User: An arginine on one strand of this target, acylphosphatase from Bacillales, meets both chains of an antibody Fv. What surrounds it?

Target: MLRQHMIVYGHVQGVGFRQYTKQTALRHSVQGWVRNRPDGTVEIDAQGTEEKMKQFVKSIQLGSPASQVERIEVSTRKPEENSRSFTIRY

Starting Fv: VH: QVQLVQSGAEVKKPGSSVKVSCKASGGFSKSENLSWVRQAPGQGLEYLGWIFPFYEVNKYNEKFKGRVTITADKSTSTAYMELSSLRSEDTAVYYCARLDTDDGGKDEQDYWGQGTMVTVSS VL: DVVMTQSPLSLPVTLGQPASISCRSSQSFVGSGSASYLYWFQQRPGQSPRRLIYKVSNRSSGVPDRFSGSGSGTDFTLKISRVEAEDVGVYYCMQEGPPPPTFGQGTKLEIK

Co-folded model of the target and the binder:
Amino acid sequence: MLRQHMIVYGHVQGVGFRQYTKQTALRHSVQGWVRNRPDGTVEIDAQGTEEKMKQFVKSIQLGSPASQVERIEVSTRKPEENSRSFTIRY
Amino acid sequence: QVQLVQSGAEVKKPGSSVKVSCKASGGFSKSENLSWVRQAPGQGLEYLGWIFPFYEVNKYNEKFKGRVTITADKSTSTAYMELSSLRSEDTAVYYCARLDTDDGGKDEQDYWGQGTMVTVSS
Amino acid sequence: DVVMTQSPLSLPVTLGQPASISCRSSQSFVGSGSASYLYWFQQRPGQSPRRLIYKVSNRSSGVPDRFSGSGSGTDFTLKISRVEAEDVGVYYCMQEGPPPPTFGQGTKLEIK
């Protein structure tokens, strides 16, 4: 299991990106959460197998139809054993 | 401490290609995101694109789409920037850099390669 | 592309005195959320650039507190409260809002 914290830069708020992220995470069996940050970025905390995480991040880079993902900053975190689903946080 | 070590200076003819390497001496982490920036003599900086080797994703400045290719070899921890159809205005120092901020919870300084001078002349 | 315009382009400063560099963008970052993705870089003579400031006002790790950034909308400023000899070099602003990222033309800071 790989857990990574991500900050997504670009035109990513108000464009359906959080719902896209949640749907993408569920499709790839990735656990965690997504939220908008006050600075206009989207924050993701995600964990899954390395292969599922690669599929997830490739889809996040493509983004929702109205979004434009410019850059993703990533840091690694310790995997959580009790993570169950993927949610939107506010 | 990670260092970015770039390949040496190159002299190229117009119409040819150049491929600059950038080796991460401490290896690529699963968080590594490398950017490419160039600086023409006596001029400012220009952004070329970035690559995230672990996730196999990249993004190019649209100005260079079709001429720039940014790749990485995870086994050697080396990134590459290739620029094709070279013109005299492509003469510049080319840098690779890790530009991630402290914003993602990392307390890291940016770091840059030493630069690679590419001269395009006939 | 977003054009970043710096002022002044040449900045001679007496050692120990303050310095101020302006950066103006051709577009507002309205619609990129509440923050502007505006960065400042320093390039000392013969060296690679290094980042000083990210997101307008945040100092990068290891940057002295005499460096500060401010601004909003299209107008941004880098200040050095007391210039030291090691501050000689060229300073660049960069935006990372509308793609592609673009830099200002640079401000050369010299000790007079």

Expert: Numbering each chain sequentially, target Arg71 touches heavy-chain Trp50 and light-chain Tyr39 and Glu96. The heavy chain also follows that strand and reaches a helix, while the light chain covers the loop around target Asp39. All structures and binding effects here are computed estimates, untested by experiment.

User: What does heavy-chain G104D do?

Expert: Gly104, in CDR-H3, hydrogen-bonds through its backbone to target His5 and Ser75. Predicted binding is reduced. The aspartate packs and bonds with His5, but the Ser75 bond disappears, as does the one between light-chain Tyr39 and target Arg71. The loop may need glycine's flexibility.

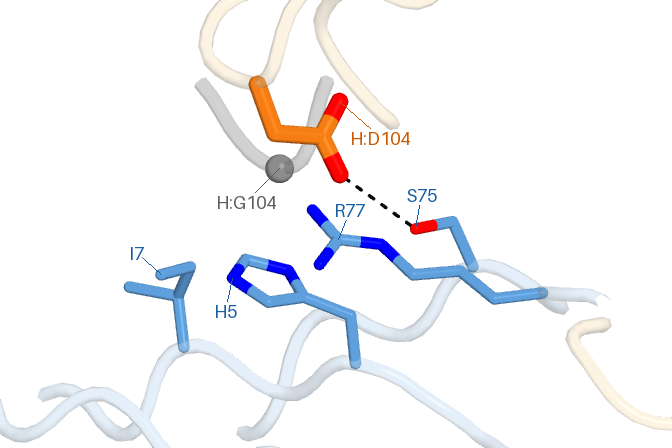
Heavy-chain G104D near target His5 and Ser75, with the old residue gray, the new orange and the target blue. Throughout, dashed lines are the polar contacts of just the one model drawn; the description keeps to bonds found in a majority of the models.

User: And light-chain G31D?

Expert: Gly31, in CDR-L1, has no stable target contact. This design comes out behind in the prediction. The aspartate grazes target His11, and heavy-chain Lys106 stops resting on target Ser75, but neither change clearly explains the result.

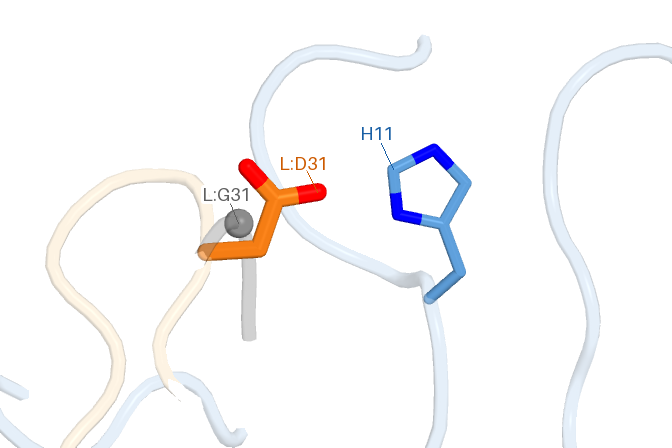
Light-chain G31D beside target His11.

User: What about heavy-chain N33D with W50Y?

Expert: Asn33, in CDR-H1, bonds to the backbone of target Ile72. Trp50, in CDR-H2, lies against target Gln61 and Arg71 and bonds to the backbone of Glu70. Predicted binding is greatly reduced, with no reliable pose to inspect. Lost backbone bonds are a plausible cause, though either swap could be responsible.

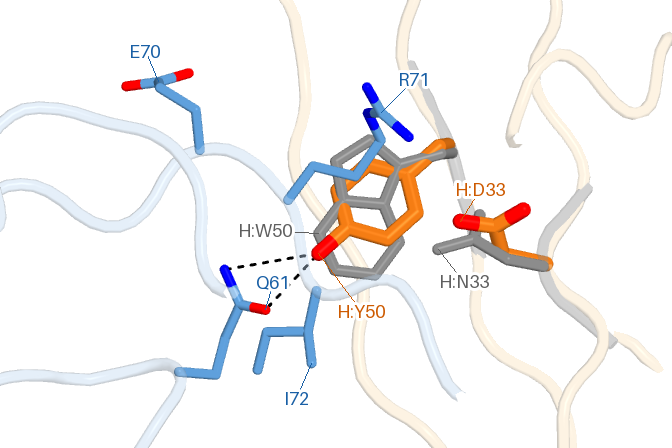
Heavy-chain N33D and W50Y with target Gln61, Glu70, Arg71 and Ile72.

User: How does light-chain E96D fare?

Expert: Glu96, in CDR-L3, packs against target Arg71 and forms a salt bridge with it. The design is expected to be a much weaker binder, and its placement is uncertain. Aspartate keeps the charge but is one carbon shorter, so reach probably matters.

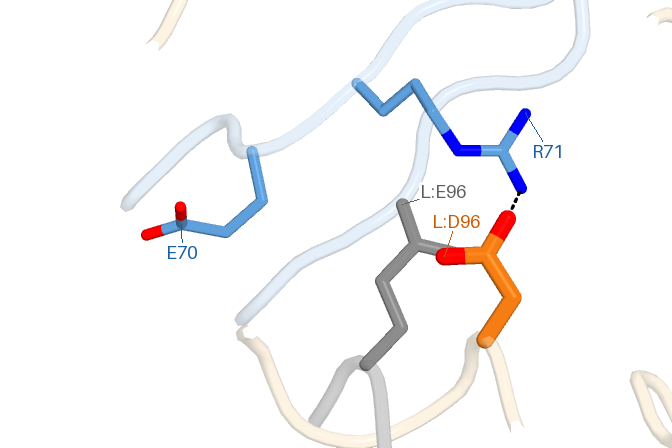
Light-chain E96D with target Glu70 and Arg71.

User: What happens with heavy-chain N33Y?

Expert: This replaces the amide bonded to the backbone of target Ile72. The modelled interface deteriorates sharply. Tyrosine loses that bond and lies on target Arg71, which heavy-chain Trp50 leaves. CDR-H3 also loses packing, although heavy-chain Lys59 gains a salt bridge to target Glu70. The ring seems to crowd a site suited to a small hydrogen-bond donor.

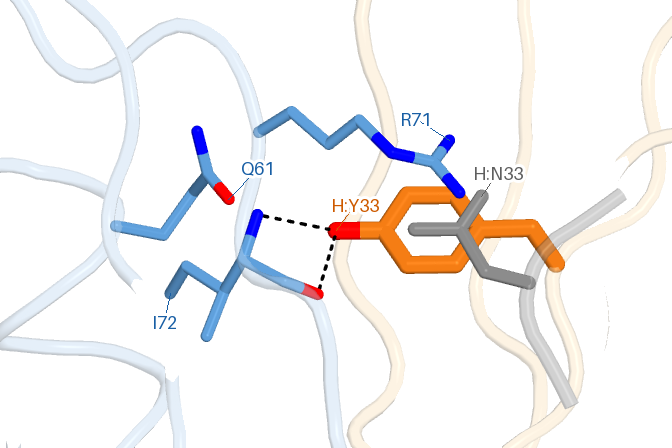
Heavy-chain N33Y with target Gln61, Arg71 and Ile72.

User: And heavy-chain T101K with G104S?

Expert: Thr101, in CDR-H3, bonds to target Glu73 through both backbone and side chain, while Gly104 bonds to target His5 and Ser75. Predicted binding is reduced. Those bonds vanish, leaving lysine brushing target Val74 and serine brushing Ser75. Heavy-chain Asn33 and light-chain Tyr39 lose their bonds too. A positive charge apparently cannot replace this hydrogen-bond geometry.

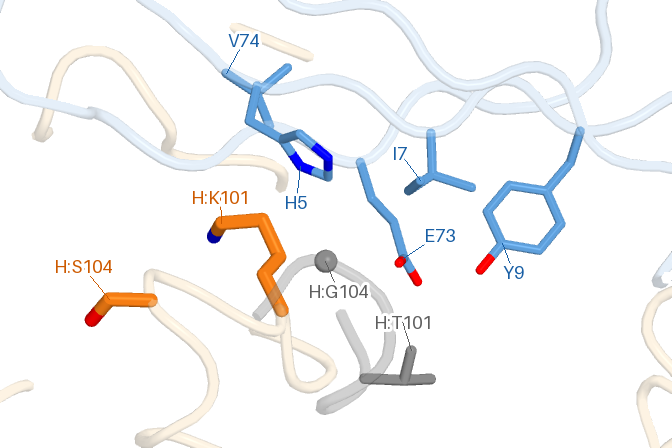
Heavy-chain T101K and G104S with target His5, Glu73 and Val74.

User: What about heavy-chain F52L and D100G with light-chain G33D?

Expert: Phe52 rests on target Val74, Asp100 sits against the similarly charged target Glu73, and Gly33 skims target Asp39 and Gly40. The combination comes out behind in the prediction. Leucine touches target Ile72 and Val74, and the new aspartate meets target Pro38. However, heavy-chain Thr101 loses its Glu73 bonds, and heavy-chain Asp103 its salt bridge to target Arg37. Glycine may relieve repulsion yet loosen CDR-H3.

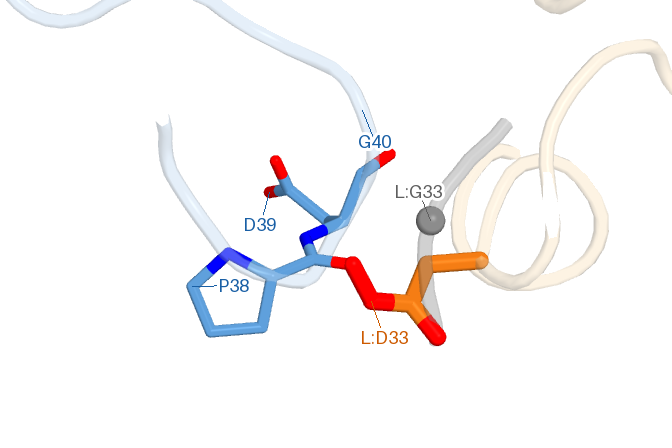
Light-chain G33D near target Pro38, Asp39 and Gly40, with the old binder overlaid on the new pose.

User: And light-chain G33M with E96D?

Expert: Gly33 borders the target's Asp39 loop, and Glu96 pairs with target Arg71. Predicted binding falls steeply, and no dependable pose emerges. E96D did this alone, so methionine's effect is unclear.

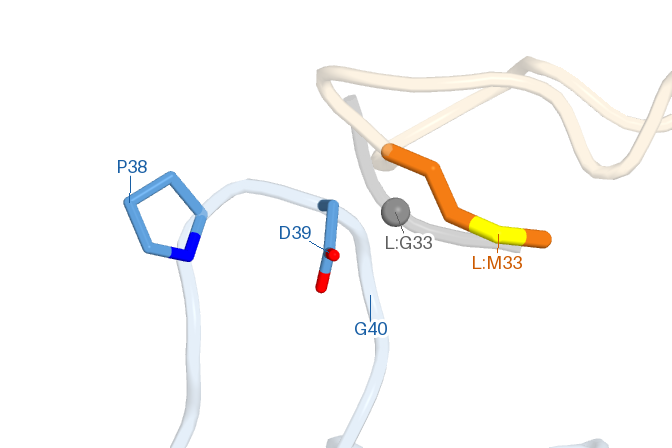
Light-chain G33M overlaid on the earlier pose, near target Pro38, Asp39 and Gly40.

User: What does heavy-chain D103E do?

Expert: Asp103 pairs with target Arg37, close to the negative target Asp39. Predicted binding is essentially unchanged, so the swap is not kept. Glutamate preserves both the attraction and the repulsion, which probably explains the tie.

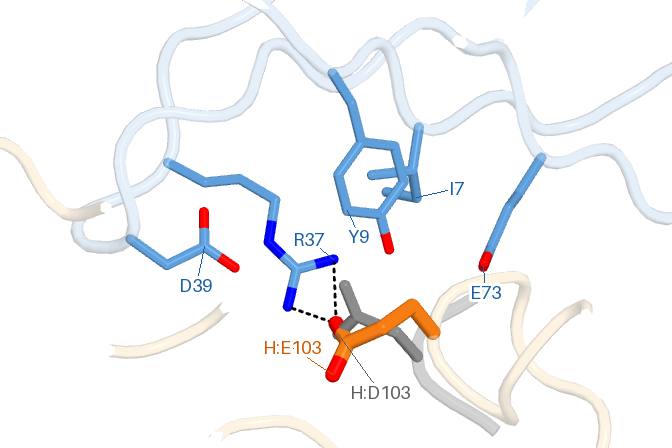
Heavy-chain D103E with target Arg37 and Asp39.

User: How about heavy-chain Y55R with light-chain G31A?

Expert: Tyr55, in CDR-H2, bonds to target Gln4 and nestles against Met53, Lys54 and Val57 on the target helix. Gly31 has no lasting contact. A much weaker binder is expected, with no trustworthy pose. Arginine may suit this partly hydrophobic, lysine-bordered patch poorly, though its effect is not isolated.

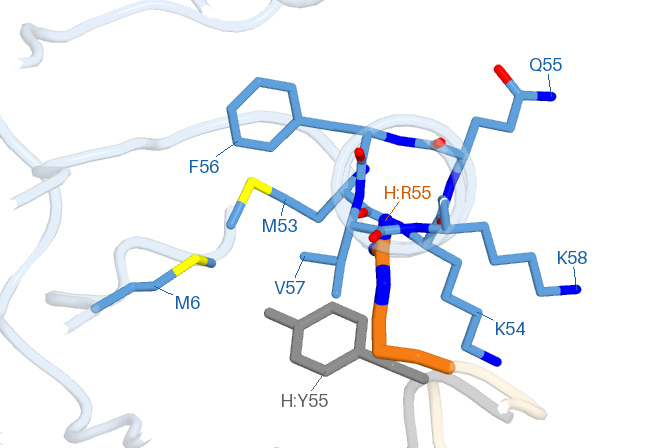
Heavy-chain Y55R overlaid on the earlier pose, near target Met53, Lys54 and Val57.

User: And heavy-chain Q109F with light-chain G31D and G97M?

Expert: None of the old residues consistently touches the target. Predicted binding is improved, and this design replaces the start as the parent sequence. Only Met97, in CDR-L3, gains a contact, on target Gly10, while light-chain Tyr37 loses its bond to target Gly40. G31D was unfavorable alone, so the added packing may help, but an indirect effect of Phe109 is also possible.

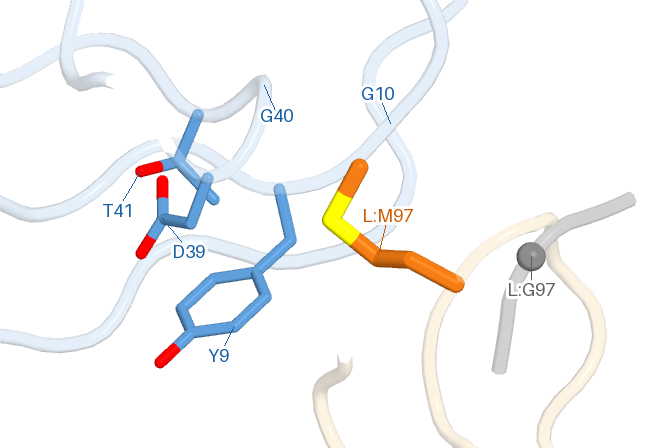
Light-chain G97M with target Tyr9, Gly10 and Gly40.

User: What about heavy-chain D102N?

Expert: Asp102, in CDR-H3, has no steady partner on the target. The design comes out ahead in the prediction and becomes the parent sequence. Asparagine has no steady partner here either, so contacts do not explain the gain. Removing a negative charge near target Glu73 may help.

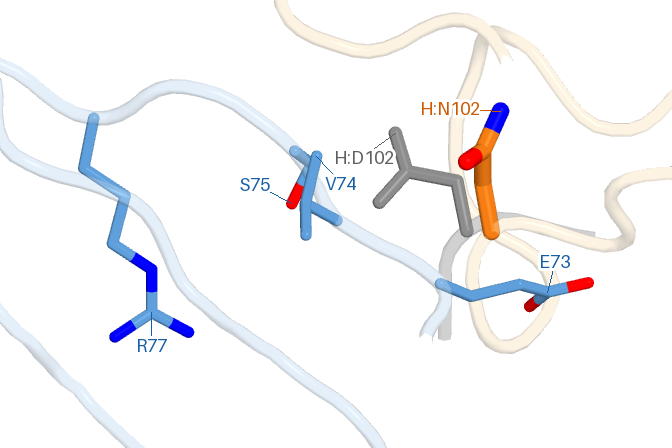
Heavy-chain D102N with target Glu73, Ser75 and Arg77.

User: And light-chain S34G?

Expert: Ser34, in CDR-L1, just reaches target Asp39. Predicted binding is about the same, and the parent sequence stays. Glycine drops that contact, suggesting it contributes little.

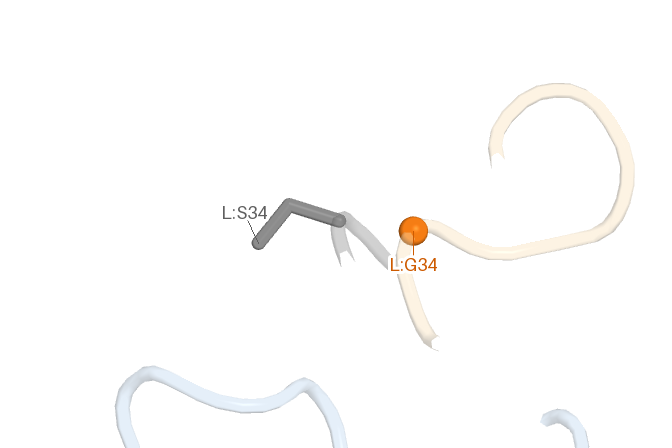
Light-chain S34G, with the old binder overlaid on the new pose and no target residue near enough to draw.

User: What happens with heavy-chain D103E plus light-chain S34I and P99K?

Expert: Asp103 pairs with target Arg37, while Ser34 and Pro99 lightly touch target Asp39 and Glu70, respectively. The modelled interface deteriorates. Glutamate keeps the salt bridge but approaches Asp39, isoleucine meets target Gly40, and lysine only grazes Glu70. Light-chain Pro98 takes over from Met97 on target Gly10. Since D103E was neutral earlier, the light-chain swaps are likelier causes, perhaps by shifting CDR-L3.

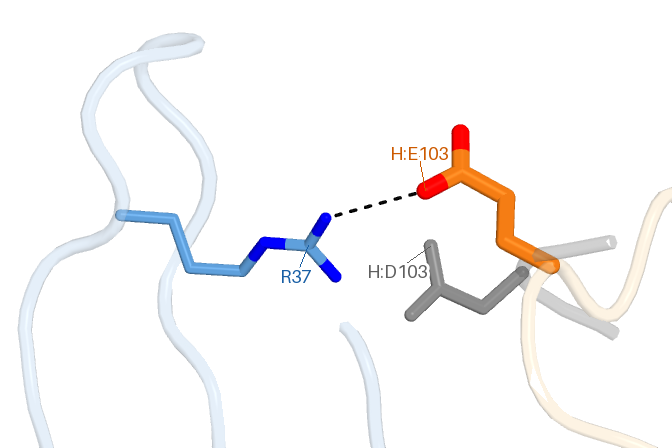
Heavy-chain D103E with target Arg37.

User: How does heavy-chain T101L fare?

Expert: Thr101 still hydrogen-bonds to target Glu73. The design comes out far behind in the prediction. Leucine gives up those bonds and leans on target Arg71, and heavy-chain Asp100 stops packing against Glu73. Hydrophobic contact seems a poor substitute for threonine's polar pairing.

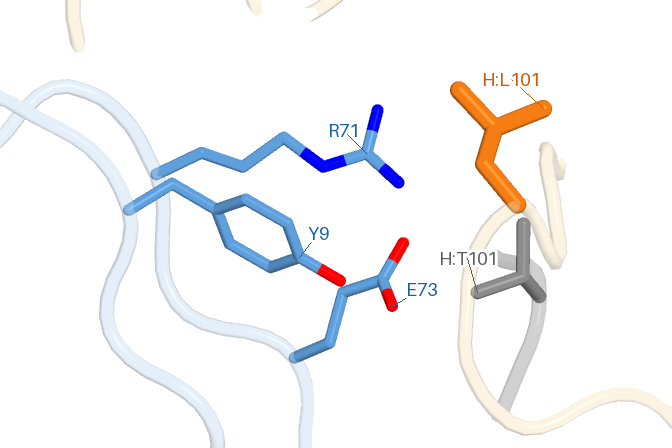
Heavy-chain T101L with target Tyr9, Arg71 and Glu73.

User: And heavy-chain N58R, K59S and T101Y?

Expert: Asn58 has no regular contact, Lys59 forms a salt bridge with target Glu70, and Thr101 holds target Glu73. This is expected to be a weaker binder. Arginine's backbone bonds to target Gln61 and serine bonds to Glu70's backbone, but the salt bridge goes, as does heavy-chain Trp50's bond to Glu70. Tyrosine keeps only the backbone bond to Glu73. These losses probably outweigh the gains.

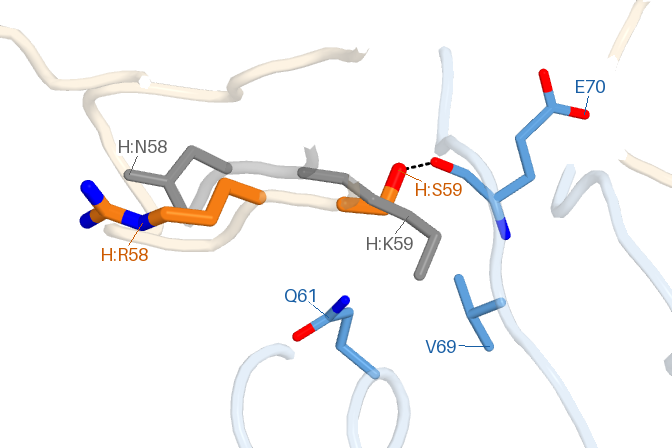
Heavy-chain N58R and K59S with target Gln61, Val69 and Glu70.

User: What about heavy-chain F52I with light-chain P99G?

Expert: Phe52, in CDR-H2, lies on target Val74, and Pro99, in CDR-L3, brushes target Glu70. The modelled interface improves, and both swaps are kept. Isoleucine packs against target Ile72 instead, while glycine still skims Glu70. Heavy-chain Asn58 gains a backbone bond to target Gln61, and heavy-chain Ser31 loses its bond to target Thr76. A smaller hydrophobic residue may let CDR-H2 settle closer, though leucine there was part of an unfavorable combination and P99G may contribute.

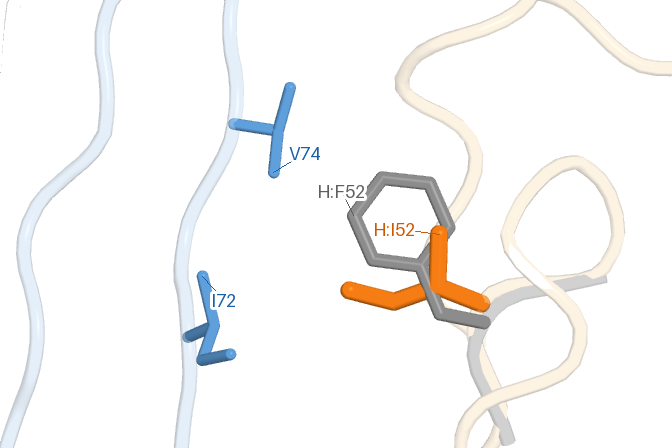
Heavy-chain F52I with target Ile72 and Val74.

User: Which design leads overall?

Expert: That one, which is expected to be a much stronger binder than the start. It carries heavy-chain F52I, D102N and Q109F, and light-chain G31D, G97M and P99G.

Its sequence: VH: QVQLVQSGAEVKKPGSSVKVSCKASGGFSKSENLSWVRQAPGQGLEYLGWIIPFYEVNKYNEKFKGRVTITADKSTSTAYMELSSLRSEDTAVYYCARLDTNDGGKDEFDYWGQGTMVTVSS VL: DVVMTQSPLSLPVTLGQPASISCRSSQSFVDSGSASYLYWFQQRPGQSPRRLIYKVSNRSSGVPDRFSGSGSGTDFTLKISRVEAEDVGVYYCMQEMPGPPTFGQGTKLEIK

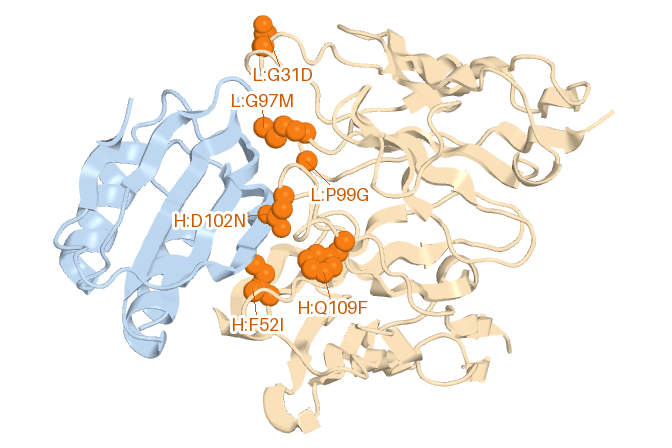
The final complex, with the target pale blue, the binder pale orange and the changed side chains as orange spheres.

User: What does this target want from a binder?

Expert: The predictions favor precise polar pairing along the target's Arg71 strand: a full-length glutamate at light-chain 96 for Arg71, asparagine at heavy-chain 33 for the Ile72 backbone, and threonine at heavy-chain 101 for Glu73. They also prefer neutral Asn102 in the heavy chain, whose backbone bonds to Glu73 in the final model.

Around that core, the favored design keeps aromatic heavy-chain Trp50 and Tyr55, and an acid at heavy-chain 103 for target Arg37. It adds hydrophobic packing through heavy-chain Ile52 and light-chain Met97, though support for these comes only from combined swaps.

The predictions argue against shortening light-chain Glu96, putting bulky side chains at heavy-chain 33 or 101, replacing heavy-chain Gly104 and, less certainly, placing a positive charge at heavy-chain 55.